Biochemist: The target is a Cro/C1-type HTH DNA-binding domain-containing protein from Flavobacterium, possibly just one domain of it: MQSELDNIKETLTERIRILFMEQHNGNKLQFAKKVGCDEKTLRLVFDKNQGMTMNLFFKIAHALKVEPSELIKDLKIDFENDI

The starting antibody Fv, numbered sequentially along each chain, is: VH: DVQLQESGPSLVKPSQTLSLTCSVTGDSDSNDAYSWIRKFPGNRLEYMGYVESDGKTAYNPSLKSRISITRDTSKNQYYLDLNSVTTEDTATYYCANRAGEYWGQGTLVTVSA VL: DIVLTQSPATLSVTPGNSVSLSCRASQSGFPAYHWYQQKSHESPRLLIKATKELMSGIPSRFSGSGSGTDFTLSINSVETEDFGMYFCQQVSFFSITFGGGTKLEIK

Structural biologist: All structures and binding effects here are computed rather than measured, so they may be mistaken.

Biochemist: Imagine a version differing only by heavy-chain Y50R and light-chain F30M and V91I. How would its affinity compare?

Structural biologist: Predicted affinity is far lower. In the baseline, Y50 rests on the target's M21, F30 on its R15 and L19, and V91 on its E22. The variant has no reliable pose, so the blame can't be assigned.

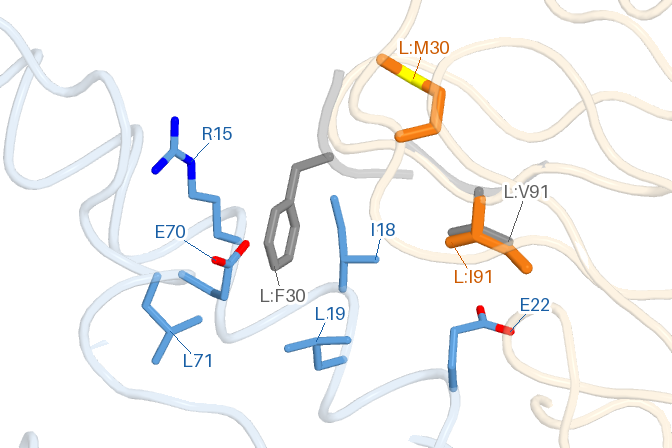
Light-chain F30M and V91I overlaid on the baseline pose near target R15, L19 and E22, with old side chains gray, new ones orange and target residues blue. Here and below, any dashes link polar atoms that lie close in one sampled model; the description keeps to bonds found in a majority of the models.

Biochemist: Does light-chain F30Y alone compromise recognition?

Structural biologist: Yes, predicted recognition suffers. Tyrosine in this CDR-L1 position lies against the target's R15 and L19 just as phenylalanine does, so the contacts don't explain the loss.

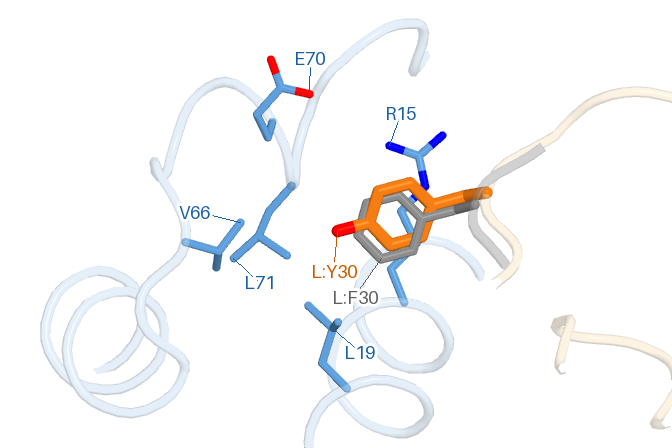
Light-chain F30Y beside target R15 and L19.

Biochemist: Could heavy-chain D29L and E52R, with light-chain F30Y, boost binding?

Structural biologist: No, predicted binding falls sharply, and the pose is uncertain. Leucine cannot keep D29's hydrogen bond to target N27. E52 forms salt bridges with target R17 and K28, which might repel an arginine. But F30Y is already unfavorable, and neither heavy-chain change is isolated.

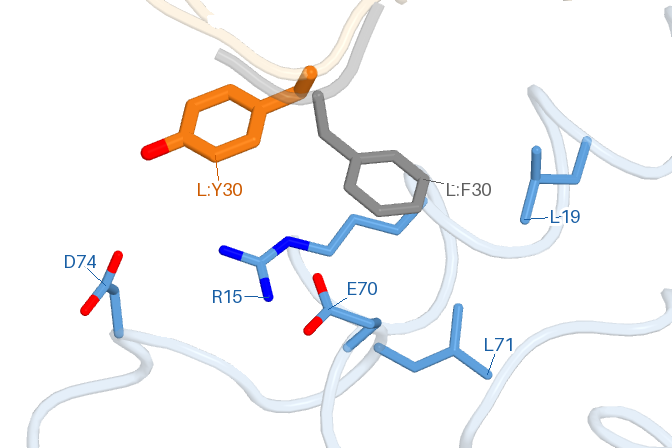
Light-chain F30Y overlaid on the baseline pose near target R15 and L19.

Biochemist: Does light-chain F93D strengthen the hold on the target?

Structural biologist: No, modelled binding stays roughly where it was. This CDR-L3 phenylalanine leans on target E14 and I18, whereas aspartate only grazes them, along with T11 and R15. The ring appears dispensable.

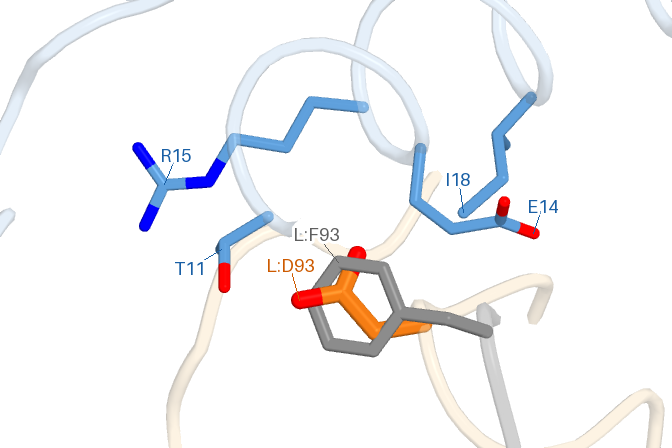
Light-chain F93D near target T11, E14, R15 and I18.

Biochemist: Would swapping the baseline for heavy-chain A33S improve our hit?

Structural biologist: No, it's a predicted setback. A33, in CDR-H1, makes a backbone-to-backbone hydrogen bond with target N25. Serine could do that too in principle, and without a dependable pose the cause stays unclear.

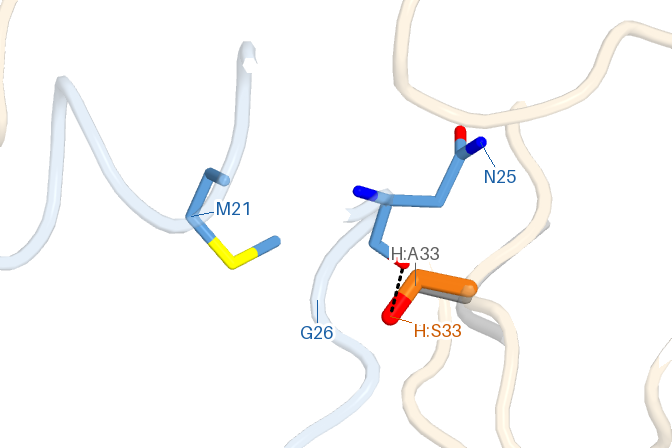
Heavy-chain A33S near target M21, N25 and G26.

Biochemist: What is the expected outcome of heavy-chain N31H?

Structural biologist: Likely comparable to the baseline. Histidine keeps the asparagine's contact with target N27 and also reaches L29, but touching more surface brings no evident gain.

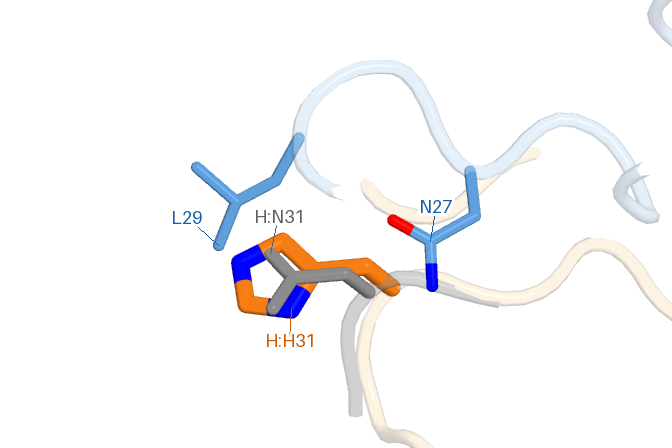
Heavy-chain N31H beside target N27 and L29.

Biochemist: Picture heavy-chain R98S and E101F with light-chain F30D. How would affinity compare?

Structural biologist: It is predicted to be lower. In CDR-H3, R98 lies across target M21 and N25 and forms a salt bridge with E22. Serine gives up that bridge, though it hydrogen-bonds to the target backbone at M21, N25 and G26. F101 loses the glutamate's hydrogen bond to target N25, and light-chain D30 makes no lasting contact. The new bonds apparently don't cover the combined losses.

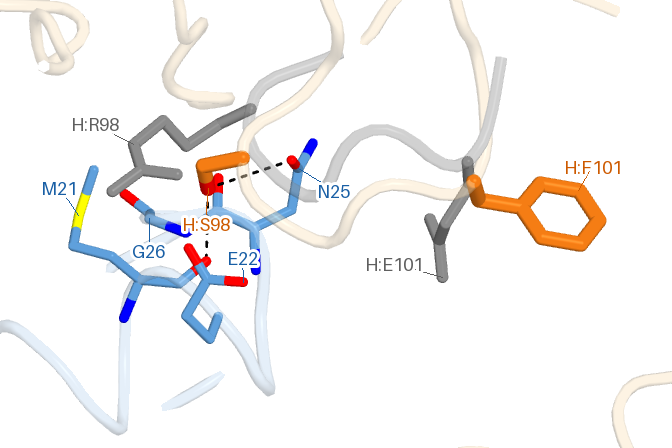
Heavy-chain R98S and E101F around target M21, E22, N25 and G26.

Biochemist: Does heavy-chain N97S compromise recognition?

Structural biologist: No, predicted recognition is essentially unaffected. N97 hydrogen-bonds to target N25, which the shorter serine hardly reaches. Heavy-chain A99 gains contact with target E22, and other bonds to N25 remain, perhaps cushioning the loss.

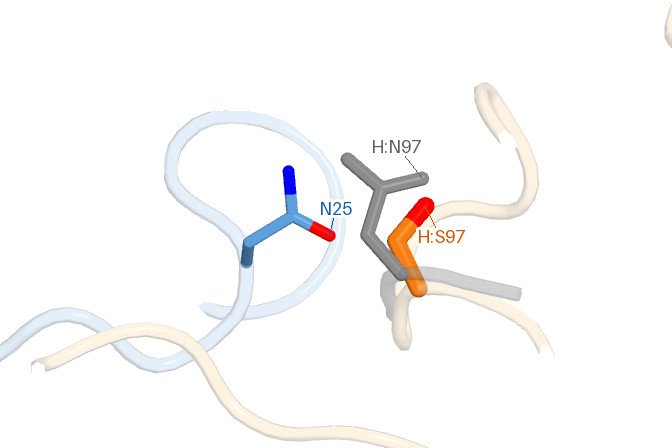
Heavy-chain N97S beside target N25.

Biochemist: Could heavy-chain N31E and E101P, plus light-chain S92A, boost binding?

Structural biologist: No, they likely reduce it. E31 keeps contact with target N27 and adds L29, but brings its negative charge near target E39. Both heavy-chain 101 and N97 lose their hydrogen bonds to target N25, although G100's backbone gains one. Light-chain 92 only brushes target I18 either way. Repulsion and the rearranged bonds are both plausible causes.

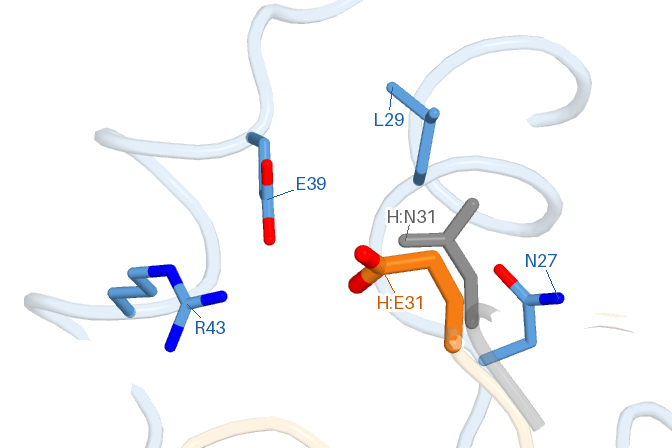
Heavy-chain N31E near target N27, L29, E39 and R43.

Biochemist: Do heavy-chain D32L, E52W and R98T strengthen the hold?

Structural biologist: No, modelled binding gets weaker, with no trustworthy pose. The new side chains cannot reproduce D32's hydrogen bond to target N27, E52's salt bridges to R17 and K28, or R98's to E22. Any of these losses could contribute.

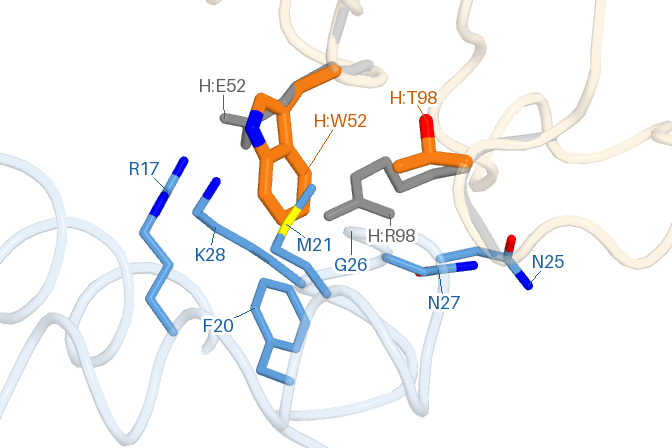
Heavy-chain E52W and R98T overlaid on the baseline pose near target R17, M21, N25 and K28.

Biochemist: Would heavy-chain K56R improve our hit?

Structural biologist: No, the prediction is a setback. K56, in CDR-H2, forms a salt bridge with target D47. Arginine keeps the charge, so its bulkier end group may be the trouble, but the pose is too uncertain to tell.

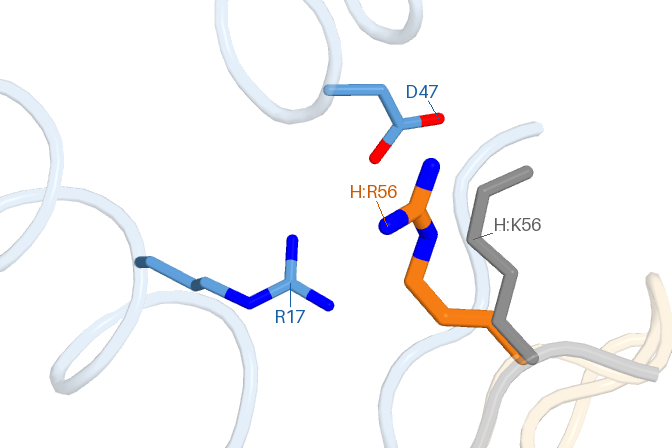
Heavy-chain K56R overlaid on the baseline pose near target R17 and D47.

Biochemist: What should we expect from light-chain F30S?

Structural biologist: Binding is likely comparable. Serine drops the contacts with target R15 and L19, and light-chain H34 stops pressing on target E22, while light-chain P31 settles against target I18. A ring at 30 seems optional, which leaves tyrosine's penalty unexplained.

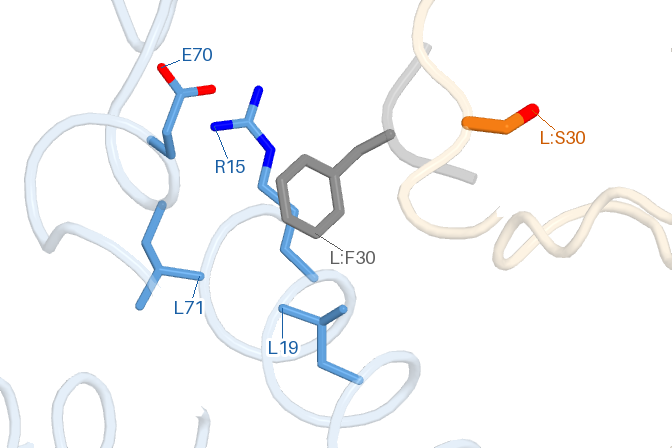
Light-chain F30S near target R15 and L19.

Biochemist: Imagine only heavy-chain R98D. How would affinity compare?

Structural biologist: Predicted affinity is far lower, and no convincing pose emerges. Aspartate would put a negative charge where arginine pairs with target E22, and it is too short to cover M21 as well. Repulsion and lost packing are reasonable inferences.

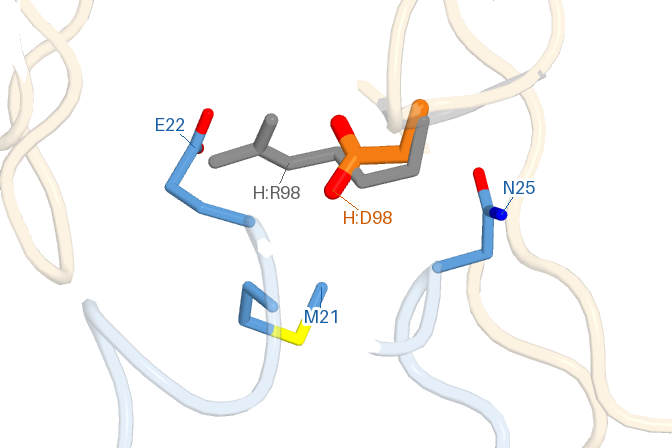
Heavy-chain R98D overlaid on the baseline pose near target M21, E22 and N25.

Biochemist: Does light-chain F93T compromise recognition?

Structural biologist: No, predicted recognition improves, and this becomes the baseline. Threonine keeps contact with target E14 but eases off I18, so added contact isn't the explanation. A small, neutral side chain may suit this spot better than a bulky ring, or an aspartate beside the acidic E14.

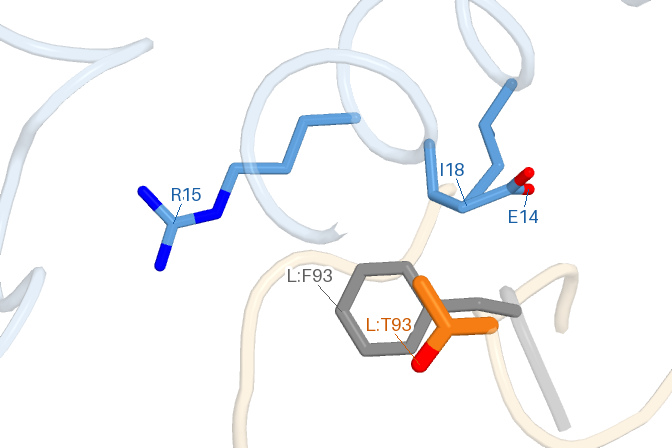
Light-chain F93T near target E14, R15 and I18.

Biochemist: Could heavy-chain S53G and R98Y, with light-chain S95D, boost binding?

Structural biologist: Yes, they likely do, and all three carry forward. Tyrosine gives up the salt bridge but lies against target M21, E22 and N25, keeping the backbone hydrogen bond to N25. Heavy-chain K56 gains packing against target D47, while light-chain H34 loses its packing against E22. A broad ring plausibly suits this patch. Still, heavy-chain 53 and light-chain 95, which have no stable target contact before or after, could help indirectly, so tyrosine can't take sole credit.

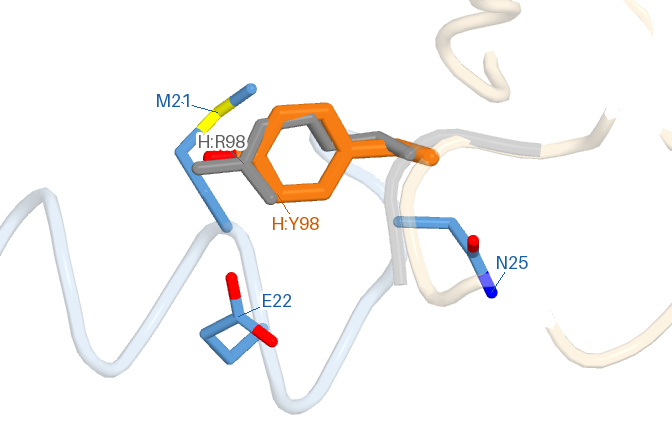
Heavy-chain R98Y against target M21, E22 and N25.

Biochemist: Does light-chain A32L strengthen the hold?

Structural biologist: Yes, it strengthens predicted binding and joins the baseline. The CDR-L1 alanine scarcely reaches target E22, whereas leucine nestles against I18, L19 and E22. It probably buries a hydrophobic patch of helix that alanine is too short to cover.

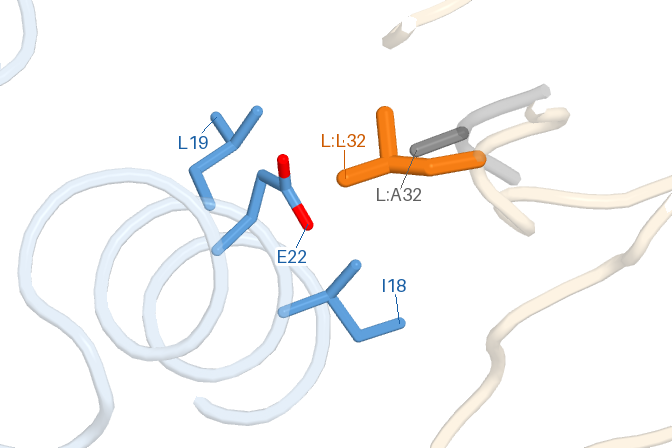
Light-chain A32L against target I18, L19 and E22.

Biochemist: Would heavy-chain Y98F with light-chain S92G and T93N improve our hit?

Structural biologist: No, it's predicted to be a lateral move, so the baseline stays. Phenylalanine covers target M21, E22 and N25 and retains the backbone bond, suggesting tyrosine's hydroxyl is not essential. G92, like serine, just skims target I18. N93 sits closer to target E14 and I18 and hydrogen-bonds to R17, while heavy-chain N31 loses touch with target L29. Gains and losses may cancel.

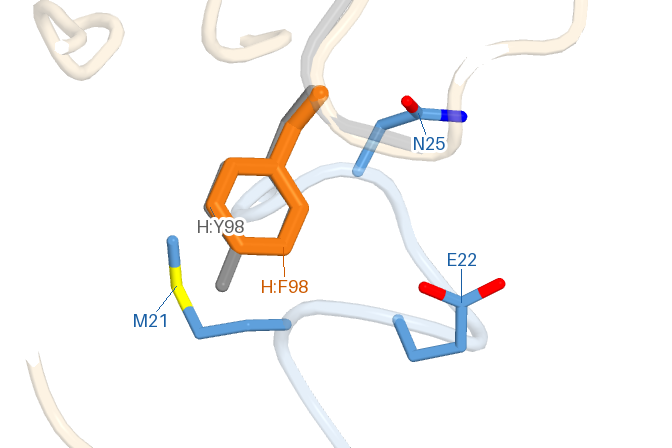
Heavy-chain Y98F against target M21, E22 and N25.

Biochemist: What is the expected outcome of heavy-chain E52W with light-chain L32V and S92P?

Structural biologist: Likely severely impaired, with no credible pose. Tryptophan cannot keep E52's salt bridge to target K28, valine has less reach toward I18, L19 and E22, and proline could distort CDR-L3 near I18. This round can't separate those effects.

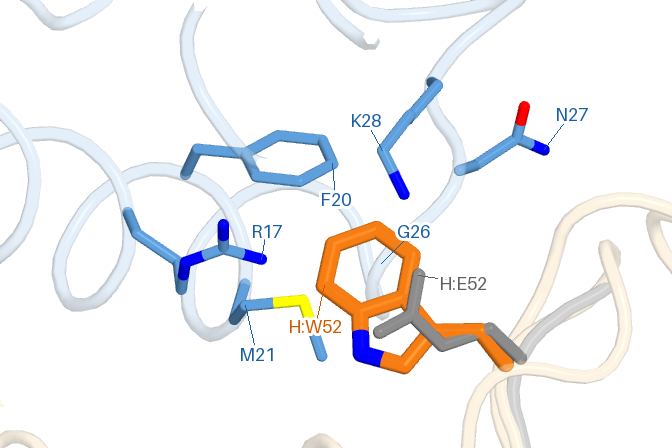
Heavy-chain E52W overlaid on the baseline pose near target R17, M21 and K28.

Biochemist: Which design comes out best overall?

Structural biologist: The one carrying heavy-chain S53G and R98Y and light-chain A32L, F93T and S95D. It is predicted to bind far better than the start, with a confidently modelled interface. Its sequence is: VH: DVQLQESGPSLVKPSQTLSLTCSVTGDSDSNDAYSWIRKFPGNRLEYMGYVEGDGKTAYNPSLKSRISITRDTSKNQYYLDLNSVTTEDTATYYCANYAGEYWGQGTLVTVSA VL: DIVLTQSPATLSVTPGNSVSLSCRASQSGFPLYHWYQQKSHESPRLLIKATKELMSGIPSRFSGSGSGTDFTLSINSVETEDFGMYFCQQVSTFDITFGGGTKLEIK

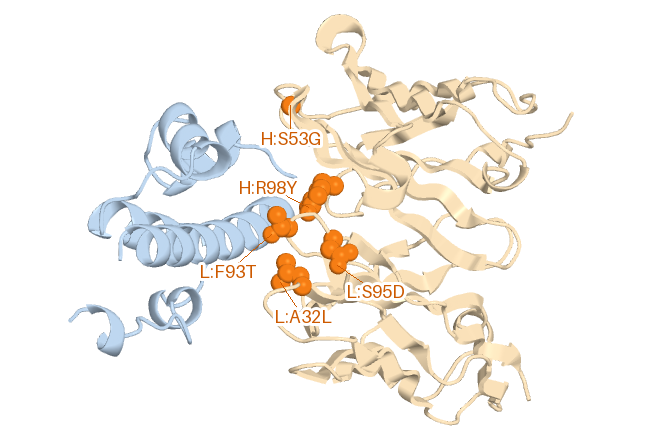
The final complex, with the target pale blue, the binder pale orange and side chains differing from the start as orange spheres.

Biochemist: So what does this target want from a binder?

Structural biologist: The predictions favor a polar grip on its N25–N27 loop and hydrophobic cover for the adjacent helix. Heavy-chain D29 and D32 hydrogen-bond to target N27. The backbones of heavy-chain 33, 98 and 99 bond to target N25, as do N97 and E101, though serine is tolerated at 97.

On the helix, the favored design places heavy-chain Y50 and an aromatic ring at 98 over target M21, and light-chain L32 against I18, L19 and E22. Light-chain H34 and K49 supply polar partners for target E22. Light-chain 93 does well with a small, neutral threonine, and light-chain 30 needs no ring.

The predictions also favor keeping heavy-chain E52 opposite target K28 and K56 opposite target D47. Every round replacing E52 fares worse, although always alongside other changes. The clearest things to avoid are aspartate at heavy-chain 98 and three deceptively mild changes: heavy-chain A33S, heavy-chain K56R and light-chain F30Y.